Researcher: The target is a MogA/MoaB family molybdenum cofactor biosynthesis protein: MTAEPTRGRAAVVVVSTQAAADPALDRTGPVIVDWLRDRGFTTSDPIIVPDGGAITETVTAELLADARVVITTGGTGVTPTDRTPEAVAGLIDLELPGITEEIRRRGLAGAGPTALLTRGVAGVTNAGCLLVTLPGSRGGVSDGLAVLDGVLDHVVAQVHGEGHAPRSAS

The starting design is a 66-residue minibinder: DDDEIKEIAQKVVRLLENLRRNKIDLSDESIKNIVKRVAEKYGDDDDDKDLKRKLKEELRKQRKKR

This is the structural model for those sequences.
Amino acid sequence: MTAEPTRGRAAVVVVSTQAAADPALDRTGPVIVDWLRDRGFTTSDPIIVPDGGAITETVTAELLADARVVITTGGTGVTPTDRTPEAVAGLIDLELPGITEEIRRRGLAGAGPTALLTRGVAGVTNAGCLLVTLPGSRGGVSDGLAVLDGVLDHVVAQVHGEGHAPRSAS
Amino acid sequence: DDDEIKEIAQKVVRLLENLRRNKIDLSDESIKNIVKRVAEKYGDDDDDKDLKRKLKEELRKQRKKR
Repeated sequence: MTAEPTRGRAAVVVVSTQAAADPALDRTGPVIVDWLRDRGFTTSDPIIVPDGGAITETVTAELLADARVVITTGGTGVTPTDRTPEAVAGLIDLELPGITEEIRRRGLAGAGPTALLTRGVAGVTNAGCLLVTLPGSRGGVSDGLAVLDGVLDHVVAQVHGEGHAPRSAS
Repeated sequence: DDDEIKEIAQKVVRLLENLRRNKIDLSDESIKNIVKRVAEKYGDDDDDKDLKRKLKEELRKQRKKR
């Protein structure tokens, strides 16, 4: 079954120094892109930035281009360059901590205690975009997408279906 | 076109205001990088420099109004 007509634009941002130097090393971005396309979003190939790079600027540009969903992967651990949560937290208007808590819970069950070290954030931006930061591992992405499968339609419907929100600037 | 550029610049200003309310103050360099990336999304290769210049000019004008 092919995807329904587009539900708007989505974007995938991969935070990885190795993949920024060699895109063939990106093992998670295409998985997320396919996941979004299967759910009806128009989604380009992943945008790859190095760790510690221009994450805020990259995500902000996607919001300005009317992305309804932005998913990042990588940069959520505790190394000095793991700054994805800090780079995007200021873009979130309505925090959704249950999403990140459930991703962490699944990581504990699957990968073990190192899942406690992930620092992802999730929420809805002022413009109505669902913004979620995922771990950089294949397992962390799989856990994240499984969690999002349960809530994606509800979040998109609530943001765009009630009272015609978000409103255009005027 | 010029109307589209003005609308994008207004969105940038609004986002910057939201970031400031959340204690994030982007440097001028970061703002330039945002303009560059936005221009890359709306322009083709031949038009990127012109679109980037127009966006920077309009953003500068709209920030002065504040």

How does it sit on the target?

Modeller: It has no reliably predicted placement. Every structure and outcome here is computed, and none comes from an assay.

Researcher: With that design as the baseline, does L15A+I34Y in the binder compromise recognition of the target?

Modeller: Yes, predicted recognition suffers, so the baseline stays. The replacements shrink a side chain on helix 1 and enlarge one on helix 2. Neither design settles into a clear pose, so contacts cannot explain the loss.

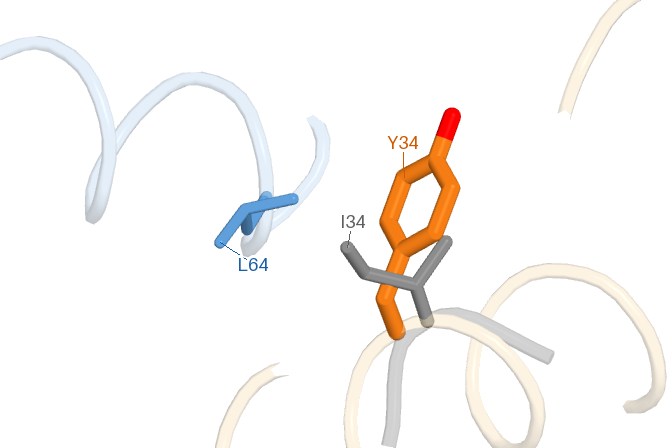
I34Y near target L64, with the old binder laid onto the new pose, the old side chain gray, the new one orange and target residues blue. Only one of the repeated predictions is pictured each time, with dashes for its possible hydrogen bonds; only those that persist from model to model count as bonds in the text.

Researcher: Is K11R+V12A bad news for binding?

Modeller: No, the prediction is good news, and this becomes the baseline. A defined pose appears. On helix 1, R11 hydrogen-bonds to the backbone of target L64 and rests against L64 and D66, while binder A12 also meets L64. Arginine's broad hydrogen-bonding group and alanine's small size may let the helix approach, though their effects are not separated.

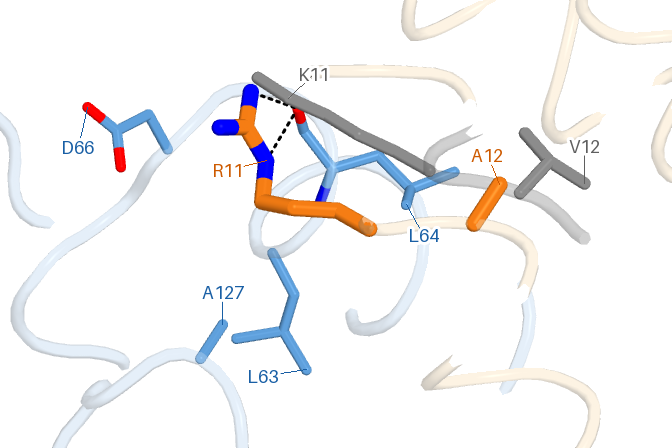
K11R+V12A beside target L63, L64, D66 and A127.

Researcher: Is I8A+R37D predicted to strengthen or weaken binding?

Modeller: It is predicted to weaken it. Binder I8, on helix 1, grazes target L64, and R37, on helix 2, lies against target T58 and A61. The variant has no dependable pose. A short, acidic aspartate may suit a helix bearing target E57 and E62 poorly.

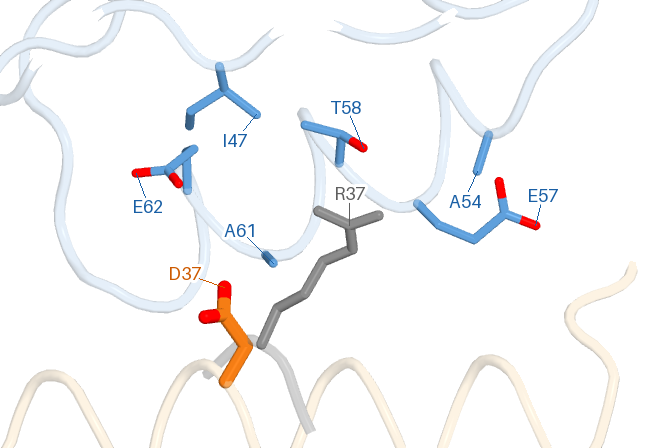
R37D near target E57, T58, A61 and E62.

Researcher: In what direction, if any, would N18L+S30N move binding?

Modeller: Downward, by prediction. In the baseline, N18 on helix 1 hydrogen-bonds to the backbone of target G90, and S30 on helix 2 to target E57. The variant's placement is uncertain. Leucine's side chain cannot hydrogen-bond, and asparagine may not reproduce serine's geometry.

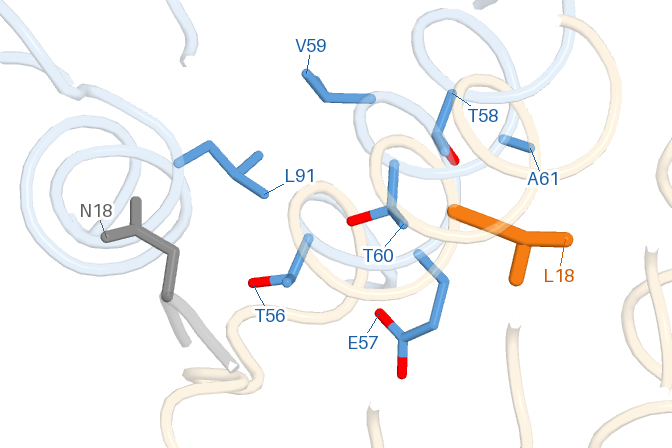
N18L near target T60, A61 and L91, with the variant laid onto the earlier pose.

Researcher: Does S30G+R37H compromise recognition?

Modeller: Yes, modelled recognition is compromised, and no clear pose remains. Glycine lacks the hydroxyl that S30 offers target E57, and histidine may not reach along target T58 and A61 as arginine does. Glycine could also loosen helix 2.

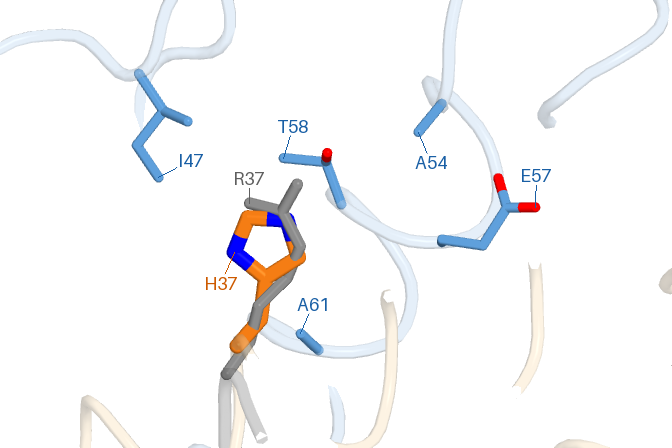
R37H near target E57, T58 and A61.

Researcher: Would A12E+S30Y be bad news for binding?

Modeller: Yes, very bad news in the prediction. Two small binder residues, A12 against target L64 and S30 against target E57, become much larger, and the pose is no longer defined. Crowding at either site is plausible.

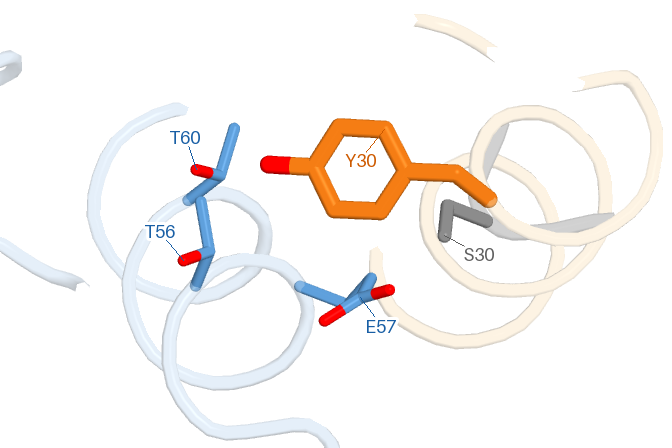
S30Y near target T56, E57 and T60, with the variant laid onto the earlier pose.

Researcher: Does I8V+R14I strengthen or weaken predicted binding?

Modeller: Neither; predicted binding stays about the same, so the baseline is kept. On helix 1, V8 still grazes target L64, and I14 keeps the backbone hydrogen bond to target N126 while adding packing there. Binder R11 gains a salt bridge to target D66, but binder A12 and L19 lose touch with target L64 and G90, respectively. Gains and losses may cancel.

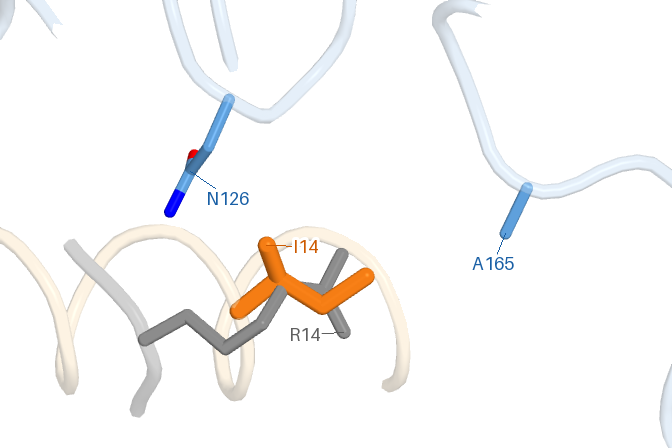
R14I near target N126 and A165.

Researcher: Which way, if any, would L15H+N22Q move binding?

Modeller: Downward, as computed. On helix 1, L15 lies against target L63 and L64, and N22 hydrogen-bonds to the backbone of target G90. The variant cannot be placed reliably. Histidine's ring may fit poorly beside the leucines, or glutamine may be too long for that bond.

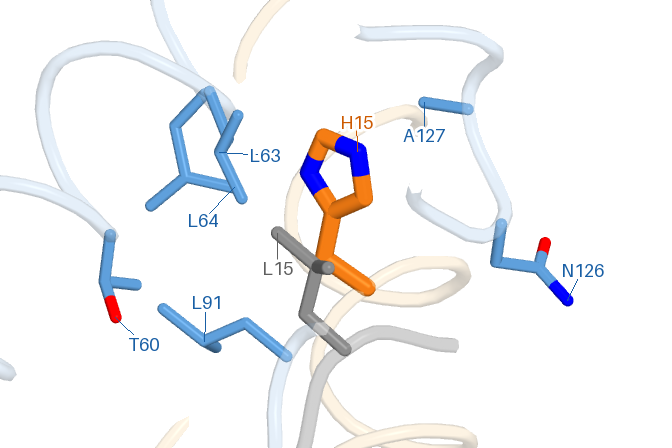
L15H among target T60, L63, L64 and L91.

Researcher: Does N18T+L19M compromise recognition?

Modeller: No, predicted recognition improves, and both helix 1 replacements join the baseline. T18 trades the hydrogen bond to target G90 for packing on target L91, while M19 keeps the L91 contact and gives up G90. Binder L15 also gains target T60 and L91, although A12 loses target L64. Better nonpolar packing around L91 may explain the gain.

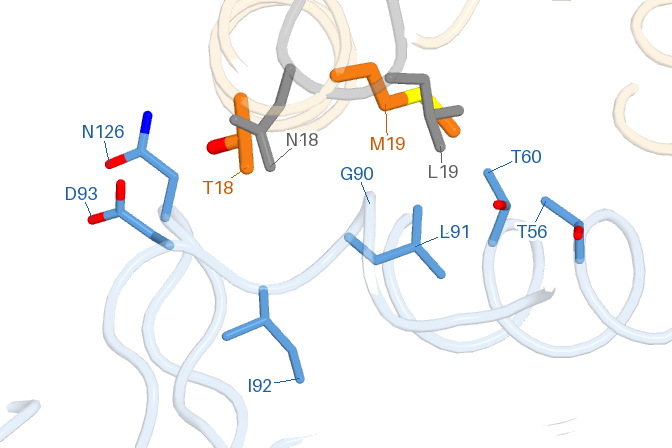
N18T+L19M near target T60, G90, L91 and N126.

Researcher: Is I34L+R37N bad news for binding?

Modeller: Yes, the predicted loss is large. On helix 2, I34 rests against target E57 and T60, and R37 against target T58 and A61. The variant has no settled pose. Altered branching and a shorter side chain may spoil the fit between the helices.

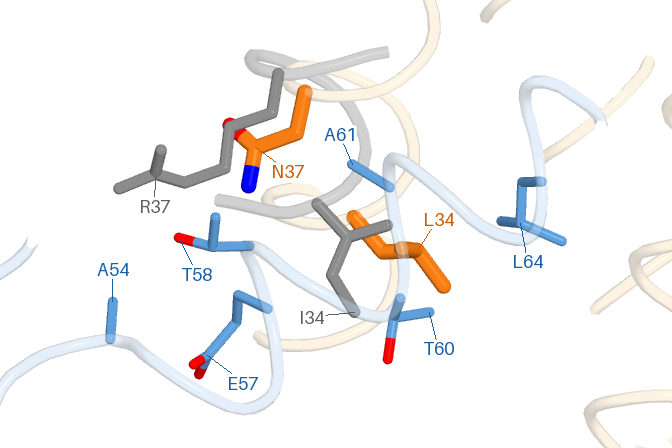
I34L+R37N beside target E57, T58, T60 and A61.

Researcher: Is R11A expected to strengthen or weaken binding?

Modeller: It is expected to weaken it greatly. Binder R11 hydrogen-bonds to the backbone of target L64, forms a salt bridge with target D66 and packs against both. Alanine merely brushes L64. As the only replacement, it shows how much this arginine matters, probably through both reach and charge.

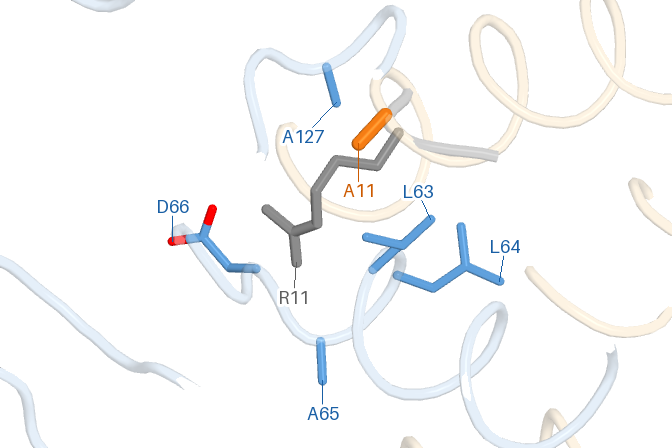
R11A beside target L64, A65 and D66.

Researcher: In what direction would L15F+Y42I move binding?

Modeller: Sharply downward, in the prediction. F15 keeps target T60, L63 and L91 but loses L64. On helix 2, Y42 leans on target A65, whereas I42 finds no lasting partner. Either loss could loosen the hold on that end of the target helix.

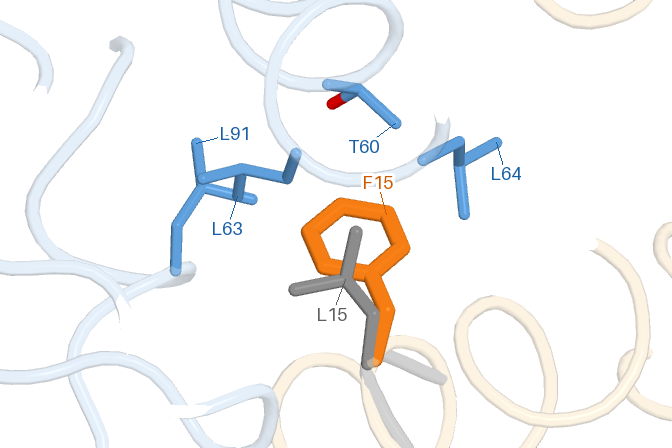
L15F among target T60, L63, L64 and L91.

Researcher: Does R21E+K41A compromise recognition?

Modeller: Yes, predicted recognition declines. Two salt bridges disappear, from R21 on helix 1 to target D93 and from K41 on helix 2 to target E62. E21 makes no stable contact, and A41 only skims target A65. A new hydrogen bond from binder T18 to target N126 apparently cannot compensate.

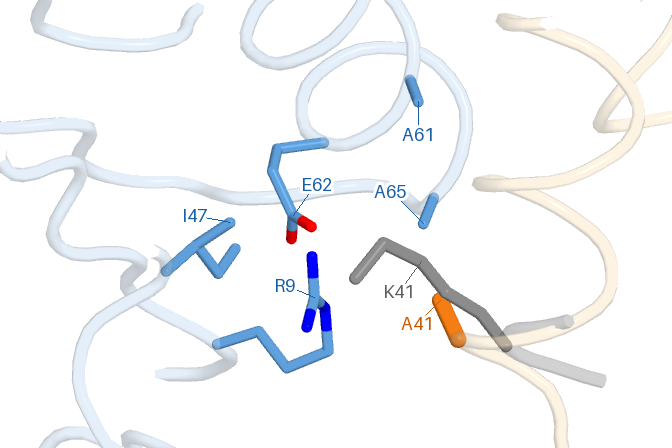
K41A near target R9, E62 and A65.

Researcher: Would I8R+K41N be bad news for binding?

Modeller: Yes, it is modelled as bad news. Binder N41 still meets target A65 and avoids lysine's like-charge approach to target R9, but loses the bridge to target E62. Binder R8 grazes target D66 instead of L64, and nearby R11 loses its hydrogen bond and packing there. Either disturbance could be responsible.

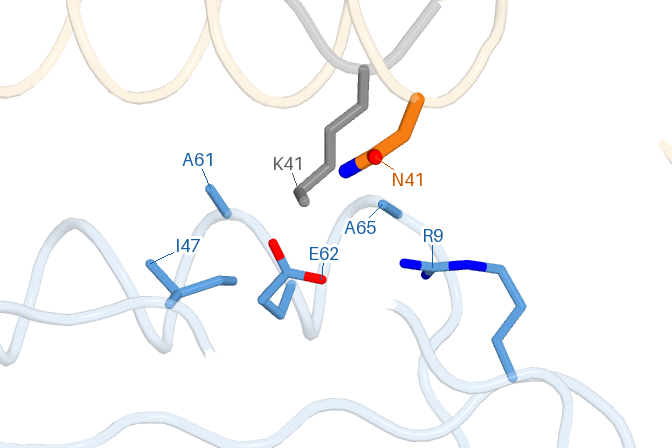
K41N near target R9, E62 and A65.

Researcher: Is R14L predicted to strengthen or weaken binding?

Modeller: It is predicted to strengthen it, and it joins the baseline. Binder L14 keeps the backbone hydrogen bond and packing with target N126 and adds packing on A127. Leucine's shape seems to suit this loop. The earlier isoleucine shows no A127 contact, though it comes with I8V and a different baseline.

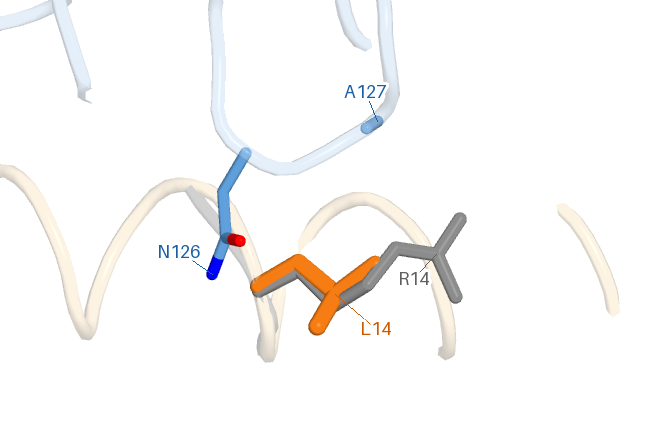
R14L beside target N126 and A127.

Researcher: Which way, if any, would I8N move binding?

Modeller: Far downward, by prediction. Position 8 only swaps a glancing contact with target L64 for one with D66, but binder L14, L15 and N22 lose contacts with target A127, L91 and I92, respectively. A nonpolar side chain here may help position helix 1, which would fit the tolerance of valine.

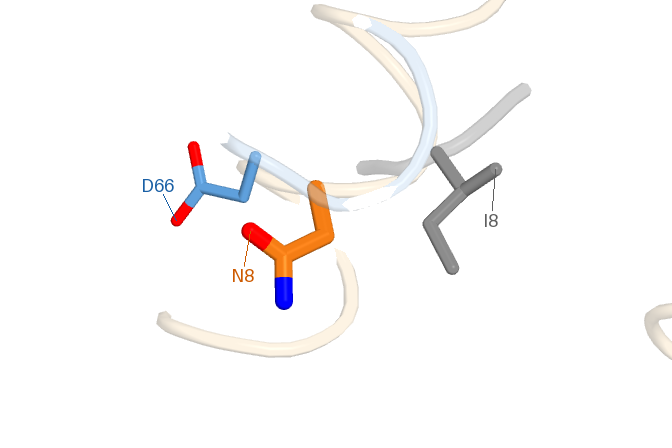
I8N near target D66, with the old binder laid onto the new pose.

Researcher: Does L15E+K41R compromise recognition?

Modeller: No, predicted recognition improves, making this the baseline. Binder E15 gives up target T60 and L91 but still lies against L63 and L64, and it hydrogen-bonds to target T125 and the backbone of N126 and A127. Glutamate seems to offer its carbon stem to the leucines and its carboxylate to the loop. Binder R41 keeps the bridge to target E62 and adds a hydrogen bond to target S44, despite staying near the like-charged target R9. Neither replacement can take sole credit.

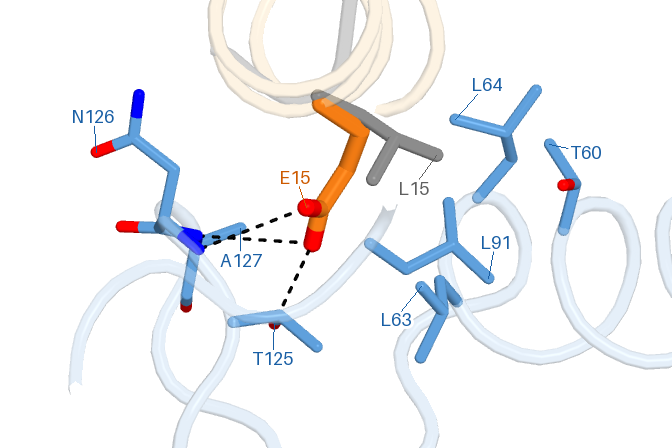
L15E among target L63, L64, T125, N126 and A127.

Researcher: Is D48P bad news for binding?

Modeller: Yes, predicted binding falls steeply. Position 48 is on binder helix 3, and neither residue there has a lasting contact with the target, so contacts do not explain it. Proline may disrupt the helix and the fold behind the interface.

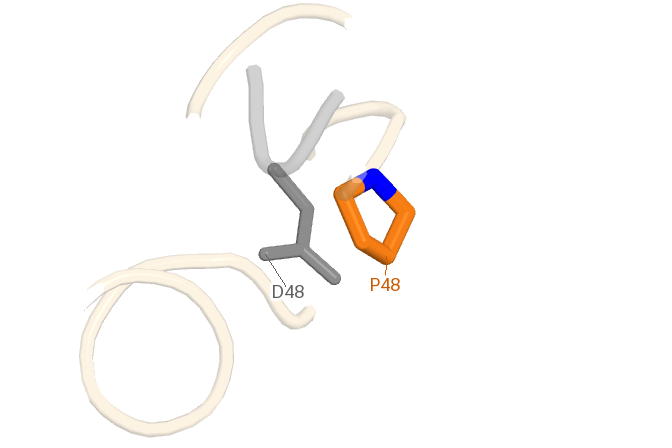
D48P, with no target residue close enough to be drawn.

Researcher: Which design comes out best overall?

Modeller: The one carrying K11R+V12A+R14L+L15E+N18T+L19M+K41R. It has a confidently modelled interface and far better predicted binding than the start. Its sequence is: DDDEIKEIAQRAVLELETMRRNKIDLSDESIKNIVKRVAERYGDDDDDKDLKRKLKEELRKQRKKR

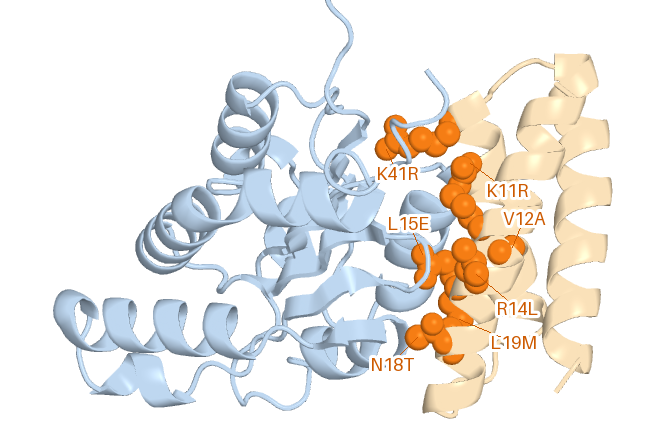
The whole final complex, with the target pale blue, the binder pale orange and side chains that differ from the start as orange spheres.

Researcher: What does this target want from a binder?

Modeller: The predictions favor two helices covering the target's E57 to D66 stretch and the nearby surface around L91 and N126. On binder helix 1, the clearest evidence supports arginine at 11 for target L64 and D66, leucine at 14 for target N126 and A127, and a branched nonpolar residue at 8. Paired replacements suggest a small residue at 12, glutamate at 15 for the loop's hydrogen bonds, threonine and methionine at 18 and 19 against target L91, arginine at 21 for target D93, and asparagine at 22 for target G90.

On helix 2, again judging from pairs, they favor serine at 30 for target E57, then I34, R37 and Y42 along the target helix, and a long positive side chain at 41 for target E62. They argue against bulk at 12 and 30, rings at 15, removing the positive charges that face the target's acids, and proline at 48 in helix 3.